Scientist: The target is a DUF6968 domain-containing protein from Nocardia: MTSIDLNDYGEFGDPIATRELISGETGGPVVVDIGAPRPHPAGWVCPYRITGIGSEPITRGVPGVDSMQALQDAVLIVGDVLASTGHPVTFHGGEPGLRRLSDR

The starting binder is a nanobody: QVQLVESGGGLVQAGGSLRLSCAASGITSFILATAWYRQDPGKQRALVARILYDDLTFYDDSVKGRFTISRDNAKNTVHLQMNSLKPEDTAVYYCNARLSGPGGGYWGQGTQVTVSS

Modelled complex:
């Protein structure tokens, strides 16, 4: 009733989707992984993981009312996280190509 | 029904502070993000600050170091602490909440912030 631990989703597992980006700061890889959505007390949770920004991976679970919603929202959240870190990234020399929560 | 109610706006002299609050009610799903936007006359709303469901925060460069967004989950309230205010900060400030699920986003009615020189 107080809070649900969205990061309590078990192991990340094999990613179901990956985007490899290039850091504009280091020239090294920034990797976005989307994990499989799975059942959770919150309904469903879709984990994402971003490696290559800072010293530790960013790994979080994104909630949804069903597996499709959790997946869709996880991809949008990653877009916002990347844009908001202030860490420049490119995909094949251009924009990262990820929509964000505020996009239509 | 989801409602967002802003408060805390007003008139303040340059160098002063204001604390905006956005109280949410009628919430039936997870709030993925809450943000403060500003609108200048004749312009589109521009992002000022955002806080994600996991407390990651984001700020427009013009307010970094001066504004702080925070969330009080017990009260379903998000705050914007606005310090070292400048006349350029004068605008209508809107709270926006993005919820999980179809439909997605909700806006408050806005609160005026006026900073006199």
């Amino acid at each position: 009733m107080t809070s649900i631990d969205l990061n309590d989703y078990g192991e990340f597992g094999d990613p179901i989707a990956t985007r490899e980006l290039i850091s504009g700061e280091t020239g090294g890889p920034v990797v976005v992984d989307i994990g499989a959505p799975r059942p959770h007390p919150a309904g469903w949770v879709c984990p994402y993981r971003i490696t290559g920004i800072g010293s530790e991976p960013i790994t979080r679970g994104v909630p949804g009312v069903d597996s499709m919603q959790a997946l869709q929202d996880a991809v949008l959240i990653v877009g916002d996280v990347l844009a908001s870190t202030g860490h420049p990234v490119t995909f094949h020399g251009g924009e990262p190509g990820l929509r964000r929560l505020s996009d239509r | 029904q989801v409602q967002l109610v802003e408060s805390g706006g007003g008139l303040v002299q340059a160098g002063g502070s204001l604390r905006l609050s956005c109280a949410a009610s009628g919430i039936t799903s997870f709030i993925l993000a809450t943000a403060w936007y500003r609108q200048d006359p004749g312009k589109q709303r521009a992002l000022v600050a955002r806080i994600l469901y996991d407390d990651l925060t984001f700020y427009d460069d013009s307010v970094k170091g001066r504004f702080t967004i925070s969330r009080d989950n017990a009260k379903n309230t998000v705050h914007l602490q606005m310090n070292s205010l400048k006349p350029e900060d004068t605008a209508v400030y809107y709270c926006n909440a993005r919820l999980s699920g179809p439909g997605g986003g909700y806006w408050g009615q806005g609160t005026q912030v006026t900073v006199s020189s």

Numbering each chain sequentially, how does it sit?

Colleague: It spans a target strand and nearby helices. In CDR1, F30 and L32 meet target P63. In CDR2, R50 and D54 form salt bridges with target D80 and R60 respectively, and Y53 lies against the strand. In CDR3, R98 reaches target L101 and S100 reaches target D73. All structures and outcomes here are computed predictions, not laboratory measurements.

Scientist: Binder F58 rests on target V81 and S84. Does F58→Q give the target a stronger partner?

Colleague: Yes, a stronger one is predicted. Glutamine hydrogen-bonds to both the side chain and backbone of target D80, which probably rewards a donor that phenylalanine lacks. This becomes the template, the best design so far, on which we build.

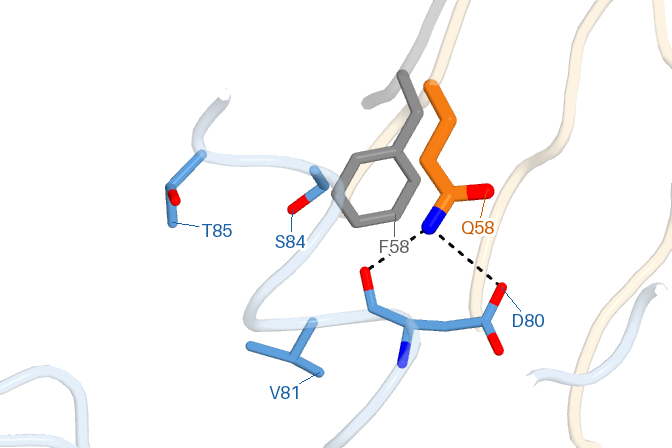
F58→Q near target D80, V81 and S84, with the old side chain gray, the new one orange and target residues blue. Throughout, dashed lines are the polar contacts of just the one model drawn; the text goes by what most predictions agree on, which may be fewer bonds.

Scientist: Binder L52 touches target I77. How does L52→Y alter recognition?

Colleague: Predicted recognition worsens. Tyrosine keeps that contact and hydrogen-bonds to target D80, but binder R50 loses its salt bridge and Q58 its backbone bond there. Competition for that acid may be the cost. The template stays.

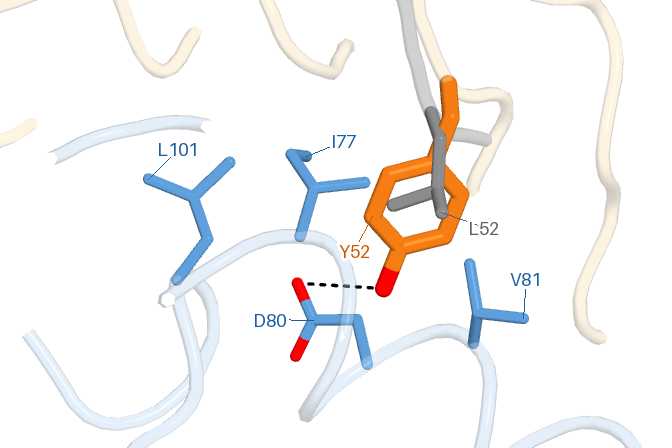
L52→Y beside target I77 and D80.

Scientist: Binder Y53 contacts target L6 and G61 through P63, bonding to the G61 backbone, while Q58 holds target D80. Is the effect of Y53→A + Q58→N on affinity positive, negative or null?

Colleague: Strongly negative in the prediction, with no reliable placement of the binder. Removing the ring and shortening the amide may weaken two anchors, but their shares cannot be separated.

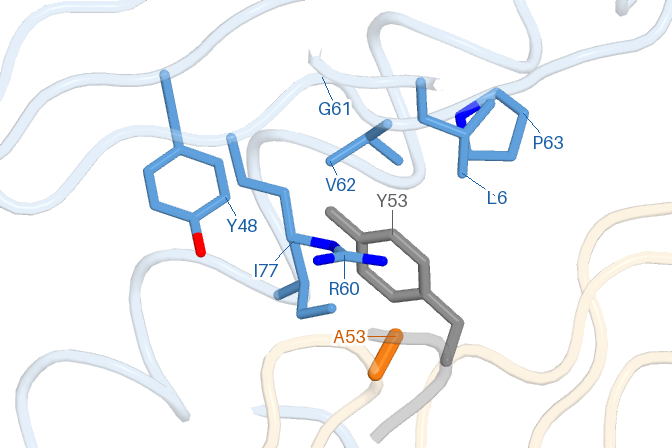
Y53→A with target L6 and R60 through P63.

Scientist: Binder D54 pairs with target R60, and G101 grazes target Q69 and D73. Does D54→Y + G101→P make a stronger partner than the template?

Colleague: No, a weaker one is expected. Tyrosine lies against target R60 and bonds to target N7 and the G61 backbone, while proline meets target V65. The lost charge pair or a stiffened CDR3 could outweigh these gains.

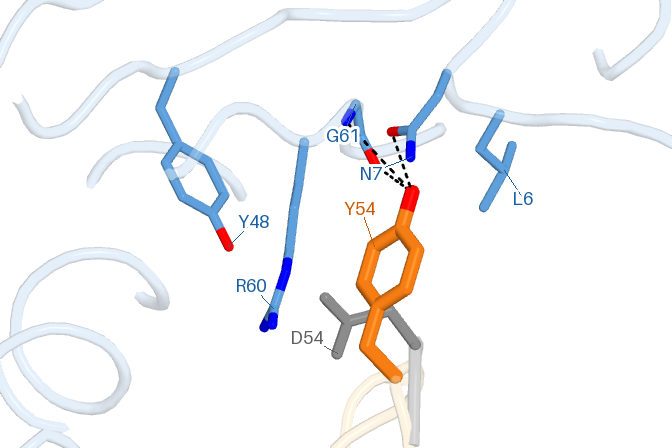
D54→Y near target N7, R60 and G61.

Scientist: Binder L56 sits on target V81 and S84, near Q58's bonds to target D80. What does L56→V + Q58→H do to recognition?

Colleague: It worsens in the model. Valine only brushes target S84, and histidine settles on that serine without bonding to target D80. Either substitution could loosen the hold on this helix.

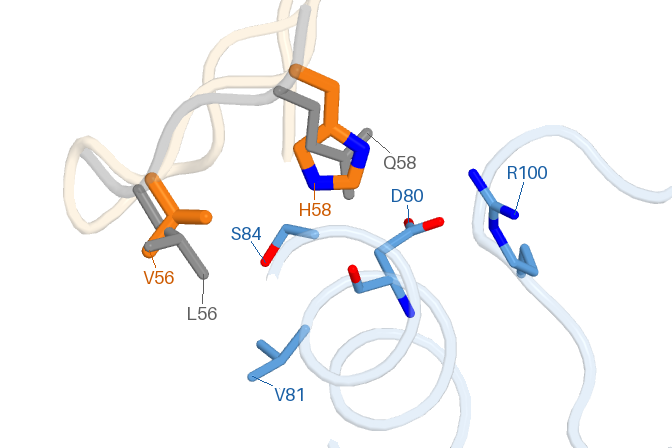
L56→V + Q58→H beside target D80, V81 and S84.

Scientist: In the template, R98 only skims target L76 and L101. Which way does R98→W move affinity?

Colleague: The predicted effect is negative. Tryptophan lies against target L76, L101 and R104, so the contacts alone don't explain the decline.

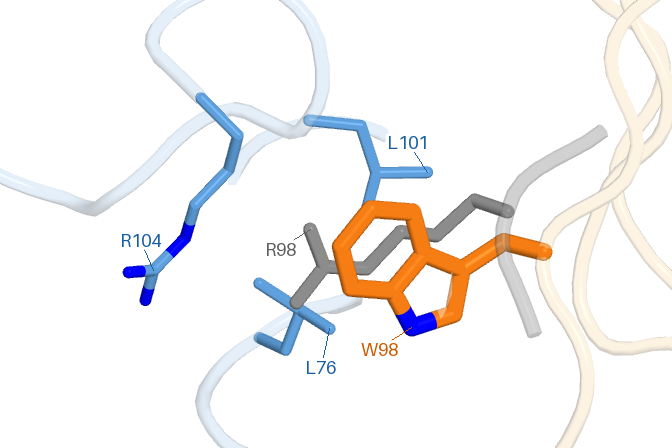
R98→W with target L76, L101 and R104.

Scientist: Binder R50 pairs with target D80 and touches target L101, while S100 hydrogen-bonds to target D73. Does R50→N + S100→H yield a stronger partner?

Colleague: No, a far weaker one is predicted, with no dependable binding arrangement. Asparagine cannot supply the charge, and histidine may crowd serine's site. Either could be responsible.

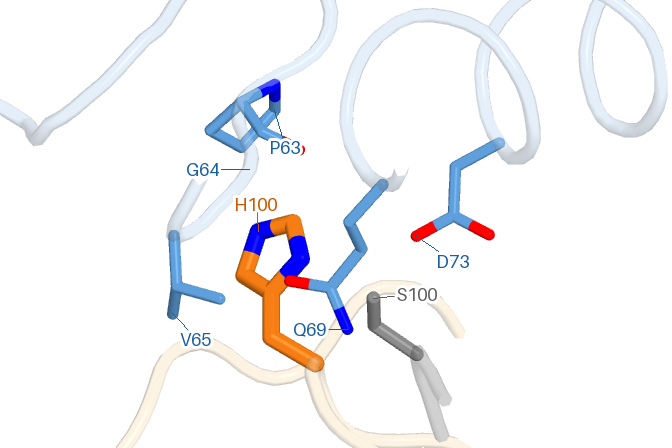
S100→H near target V65, Q69 and D73.

Scientist: Binder F30 covers target P63 and G64. How does F30→V change recognition?

Colleague: Modelled recognition worsens. Valine retains only target P63, suggesting that a short, branched side chain covers too little of the strand.

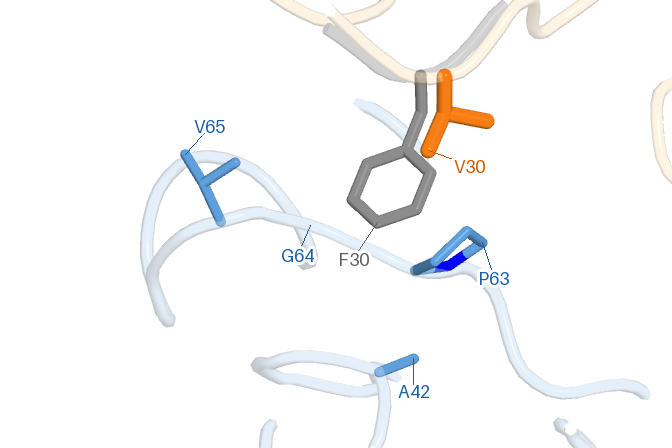
F30→V beside target P63 and G64.

Scientist: With F30 still on that strand and Q58 bonded to target D80, what is the effect of F30→I + Q58→Y on affinity?

Colleague: Negative, as computed. Isoleucine touches only target P63, and tyrosine hardly reaches target A83 and S84. Reduced strand coverage and the loss of glutamine's hydrogen bonds may both contribute.

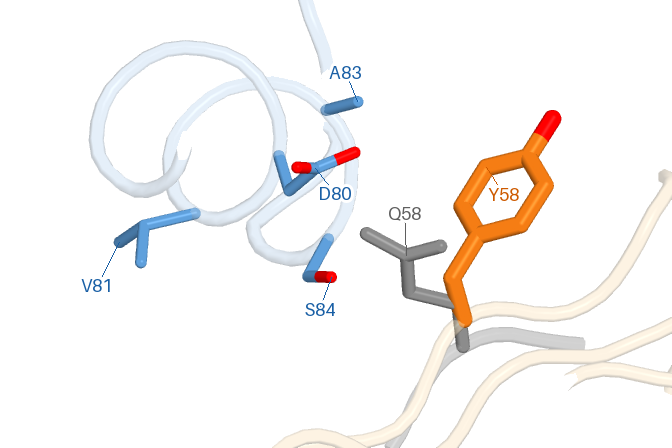
Q58→Y with target D80, A83 and S84.

Scientist: Binder D54 pairs with target R60, and S100 bonds to target D73. Is D54→Y + S100→Y a stronger partner?

Colleague: No, it is predicted to be much weaker, and its position on the target is uncertain. Two bulky rings may disrupt those polar contacts. The template still carries only F58→Q.

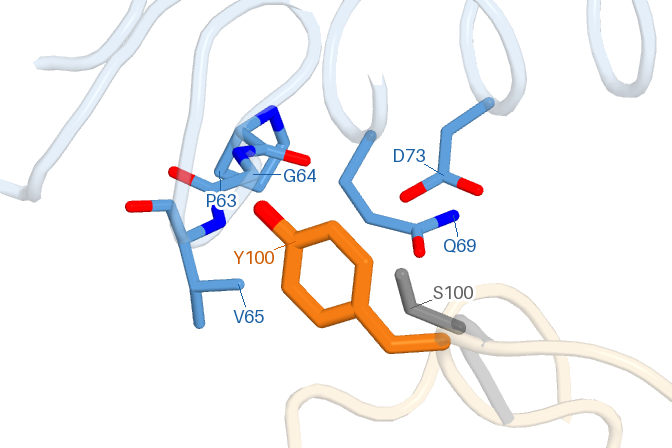
S100→Y laid onto the earlier design's pose, near target V65, Q69 and D73.

Scientist: Binder L52 touches target I77, and D54 has its salt bridge to target R60. How does L52→Y + D54→W alter recognition?

Colleague: Predicted recognition improves greatly, and both substitutions enter the template. Y52 hydrogen-bonds to target D80, while W54 spans target R60, I77 and V81, although binder R50 loses its salt bridge. Since L52→Y alone was unfavorable, tryptophan appears to tip the balance, perhaps by covering both the arginine and the hydrophobic helix face.

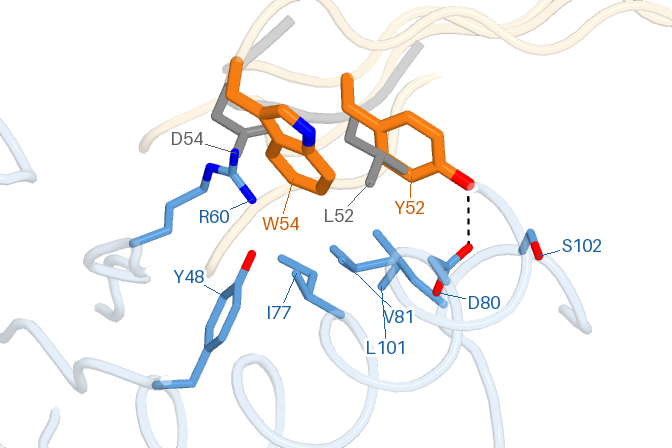
L52→Y + D54→W with target R60, I77, D80 and V81.

Scientist: Binder Y53 now contacts target L6, R60 and P63 and bonds to the target's G61 backbone. Is Y53→S positive, negative or null for affinity?

Colleague: Sharply negative by prediction, leaving no trustworthy pose. This round isolates Y53 and suggests that its long aromatic side chain anchors the binder to the strand.

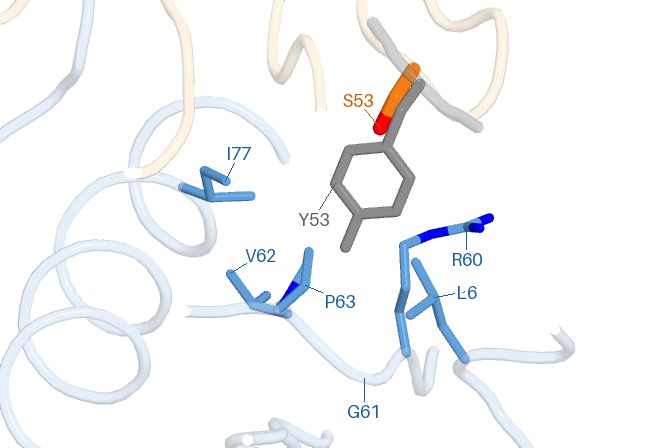
Y53→S near target L6, R60, G61 and P63.

Scientist: Binder L32 nestles among target P63, D73 and L101. Does L32→P give a stronger partner?

Colleague: No, a far weaker one in the model. Proline scarcely meets target D73, I77 and L101. Binder F30 also loses contacts, and S100 loses the backbone bond it makes with target V65 in this template. Proline may distort CDR1 as well as removing leucine's reach.

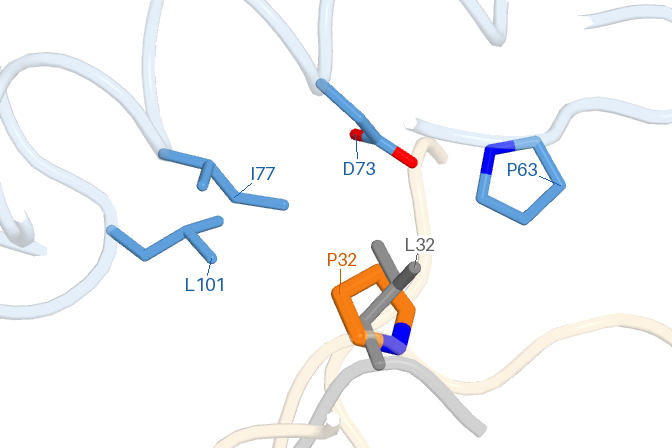
L32→P among target P63, D73, I77 and L101.

Scientist: Binder W54 spans target R60, I77 and V81. How does recognition respond to W54→M?

Colleague: It is predicted to worsen. Methionine keeps only target R60, so a flexible hydrophobic chain seems unable to replace the broad ring.

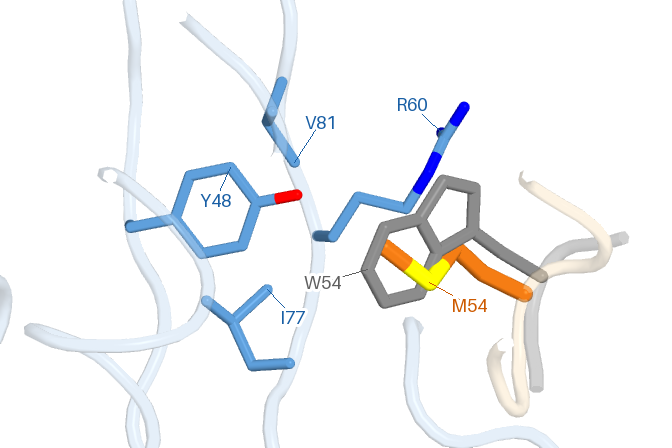
W54→M beside target R60, I77 and V81.

Scientist: Binder Y52 leans on target D80 and hydrogen-bonds to it. What is the effect of Y52→N on affinity?

Colleague: The computed effect is strongly negative. Asparagine finds no stable contact, and neighboring Y53 loses much of its hold on the strand. With W54 present, tyrosine probably helps position the loop while reaching an acid that asparagine cannot.

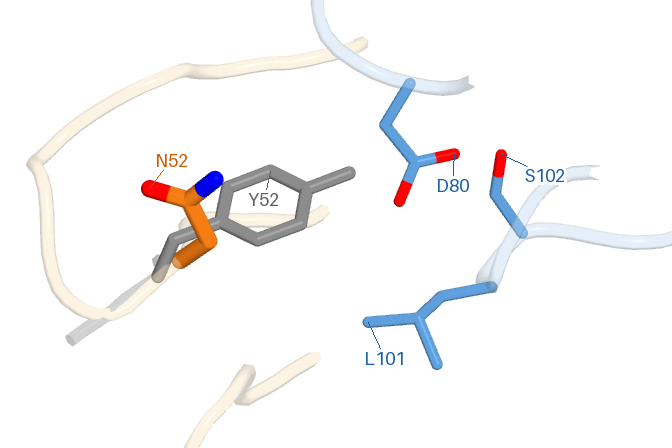
Y52→N with target D80, L101 and S102.

Scientist: Binder G101 lightly brushes target V65 and Q69. Does G101→Q make a stronger partner?

Colleague: Yes, a stronger one is predicted, and Q101 joins the template. It rests against target V65, plausibly adding surface that glycine lacks. Proline reached that valine too, but it constrains the backbone and came with another substitution.

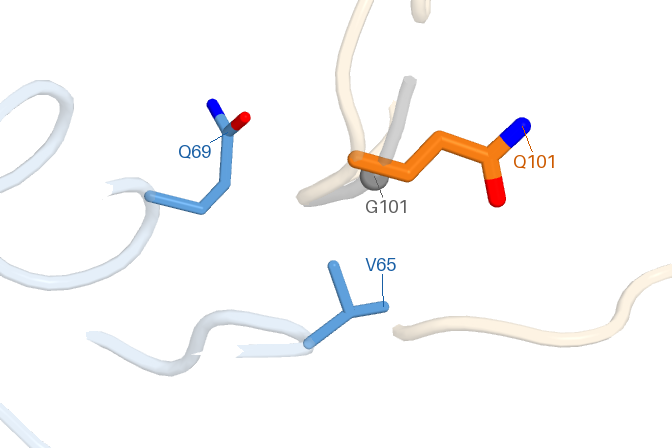
G101→Q near target V65 and Q69.

Scientist: Binder F30 now touches target L6 and P63, and L32 touches target P63, D73 and L101. How does F30→M + L32→I affect recognition?

Colleague: It worsens in the prediction. Methionine keeps both contacts, while isoleucine loses target D73. Different branching may fit less well, though losing the aromatic ring could also matter.

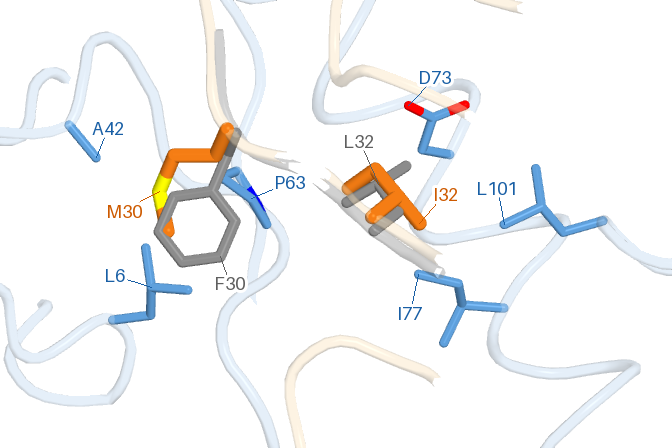
F30→M + L32→I with target L6, P63, D73 and L101.

Scientist: Binder W54 still links target R60 with I77 and V81. Which way does W54→V shift affinity?

Colleague: Predicted affinity falls steeply. Valine contacts only target R60. Binder Y52 and Y53 pick up target I77, but apparently cannot compensate for the missing ring.

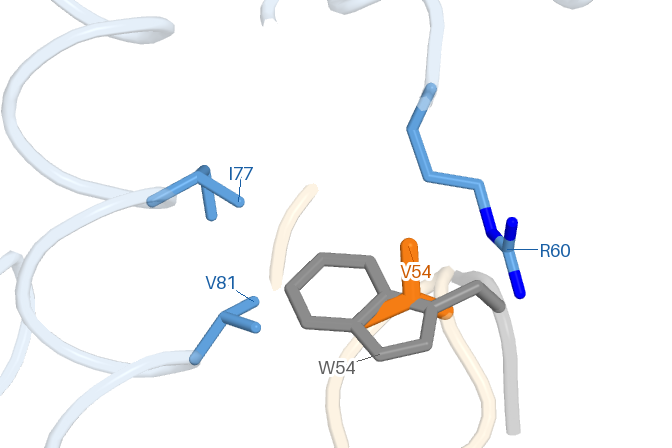
W54→V beside target R60, I77 and V81.

Scientist: Binder L56 rests on target S84. Does L56→Y offer the target a stronger partner?

Colleague: No, a weaker one is expected. Tyrosine touches the same serine and adds nothing new, so the contacts leave the loss unexplained.

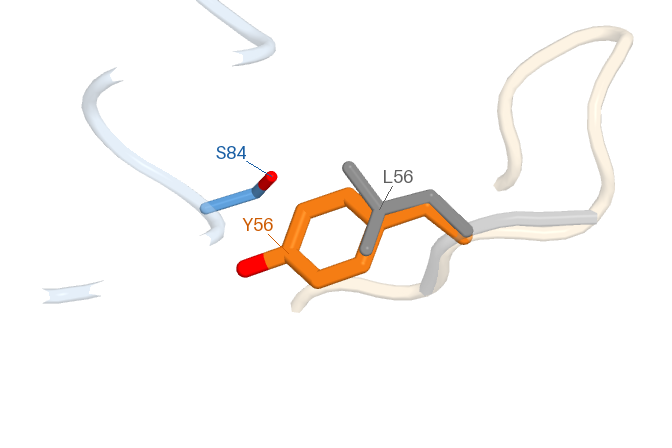
L56→Y next to target S84.

Scientist: Which design is best overall?

Colleague: The one carrying L52→Y + D54→W + F58→Q + G101→Q. It is predicted to bind far better than the start, with a confidently modelled interface: QVQLVESGGGLVQAGGSLRLSCAASGITSFILATAWYRQDPGKQRALVARIYYWDLTQYDDSVKGRFTISRDNAKNTVHLQMNSLKPEDTAVYYCNARLSQPGGGYWGQGTQVTVSS

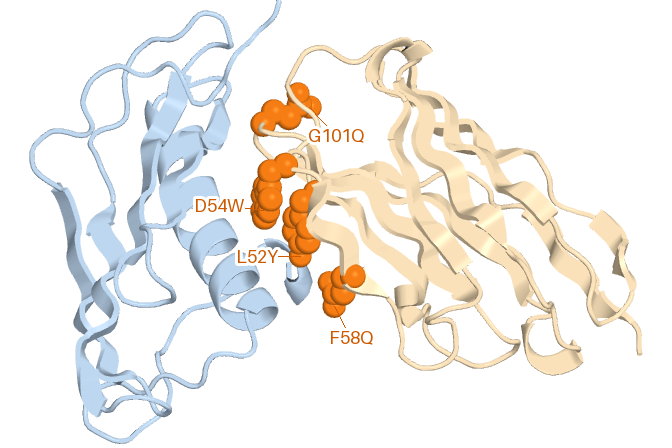
The final complex, with the target pale blue, the binder pale orange and side chains that differ from the start as orange spheres.

Scientist: What does this target want from a binder?

Colleague: The predictions favor three aromatic residues together in CDR2: Y52 bonding to target D80, Y53 holding the strand at target G61, and W54 bridging target R60 to I77 and V81. Around them, they favor F30 and L32 against target P63, a small serine at binder position 100, and Q101 against target V65. Glutamine is preferred at binder position 58, although its early bonds to target D80 are not among the final contacts.

They disfavor shrinking those aromatics, putting proline at binder position 32, or adding large rings at 56 and 98. More contacts do not guarantee better predicted binding, and neighbors matter: Y52 is a liability beside D54, yet part of the favored interface beside W54.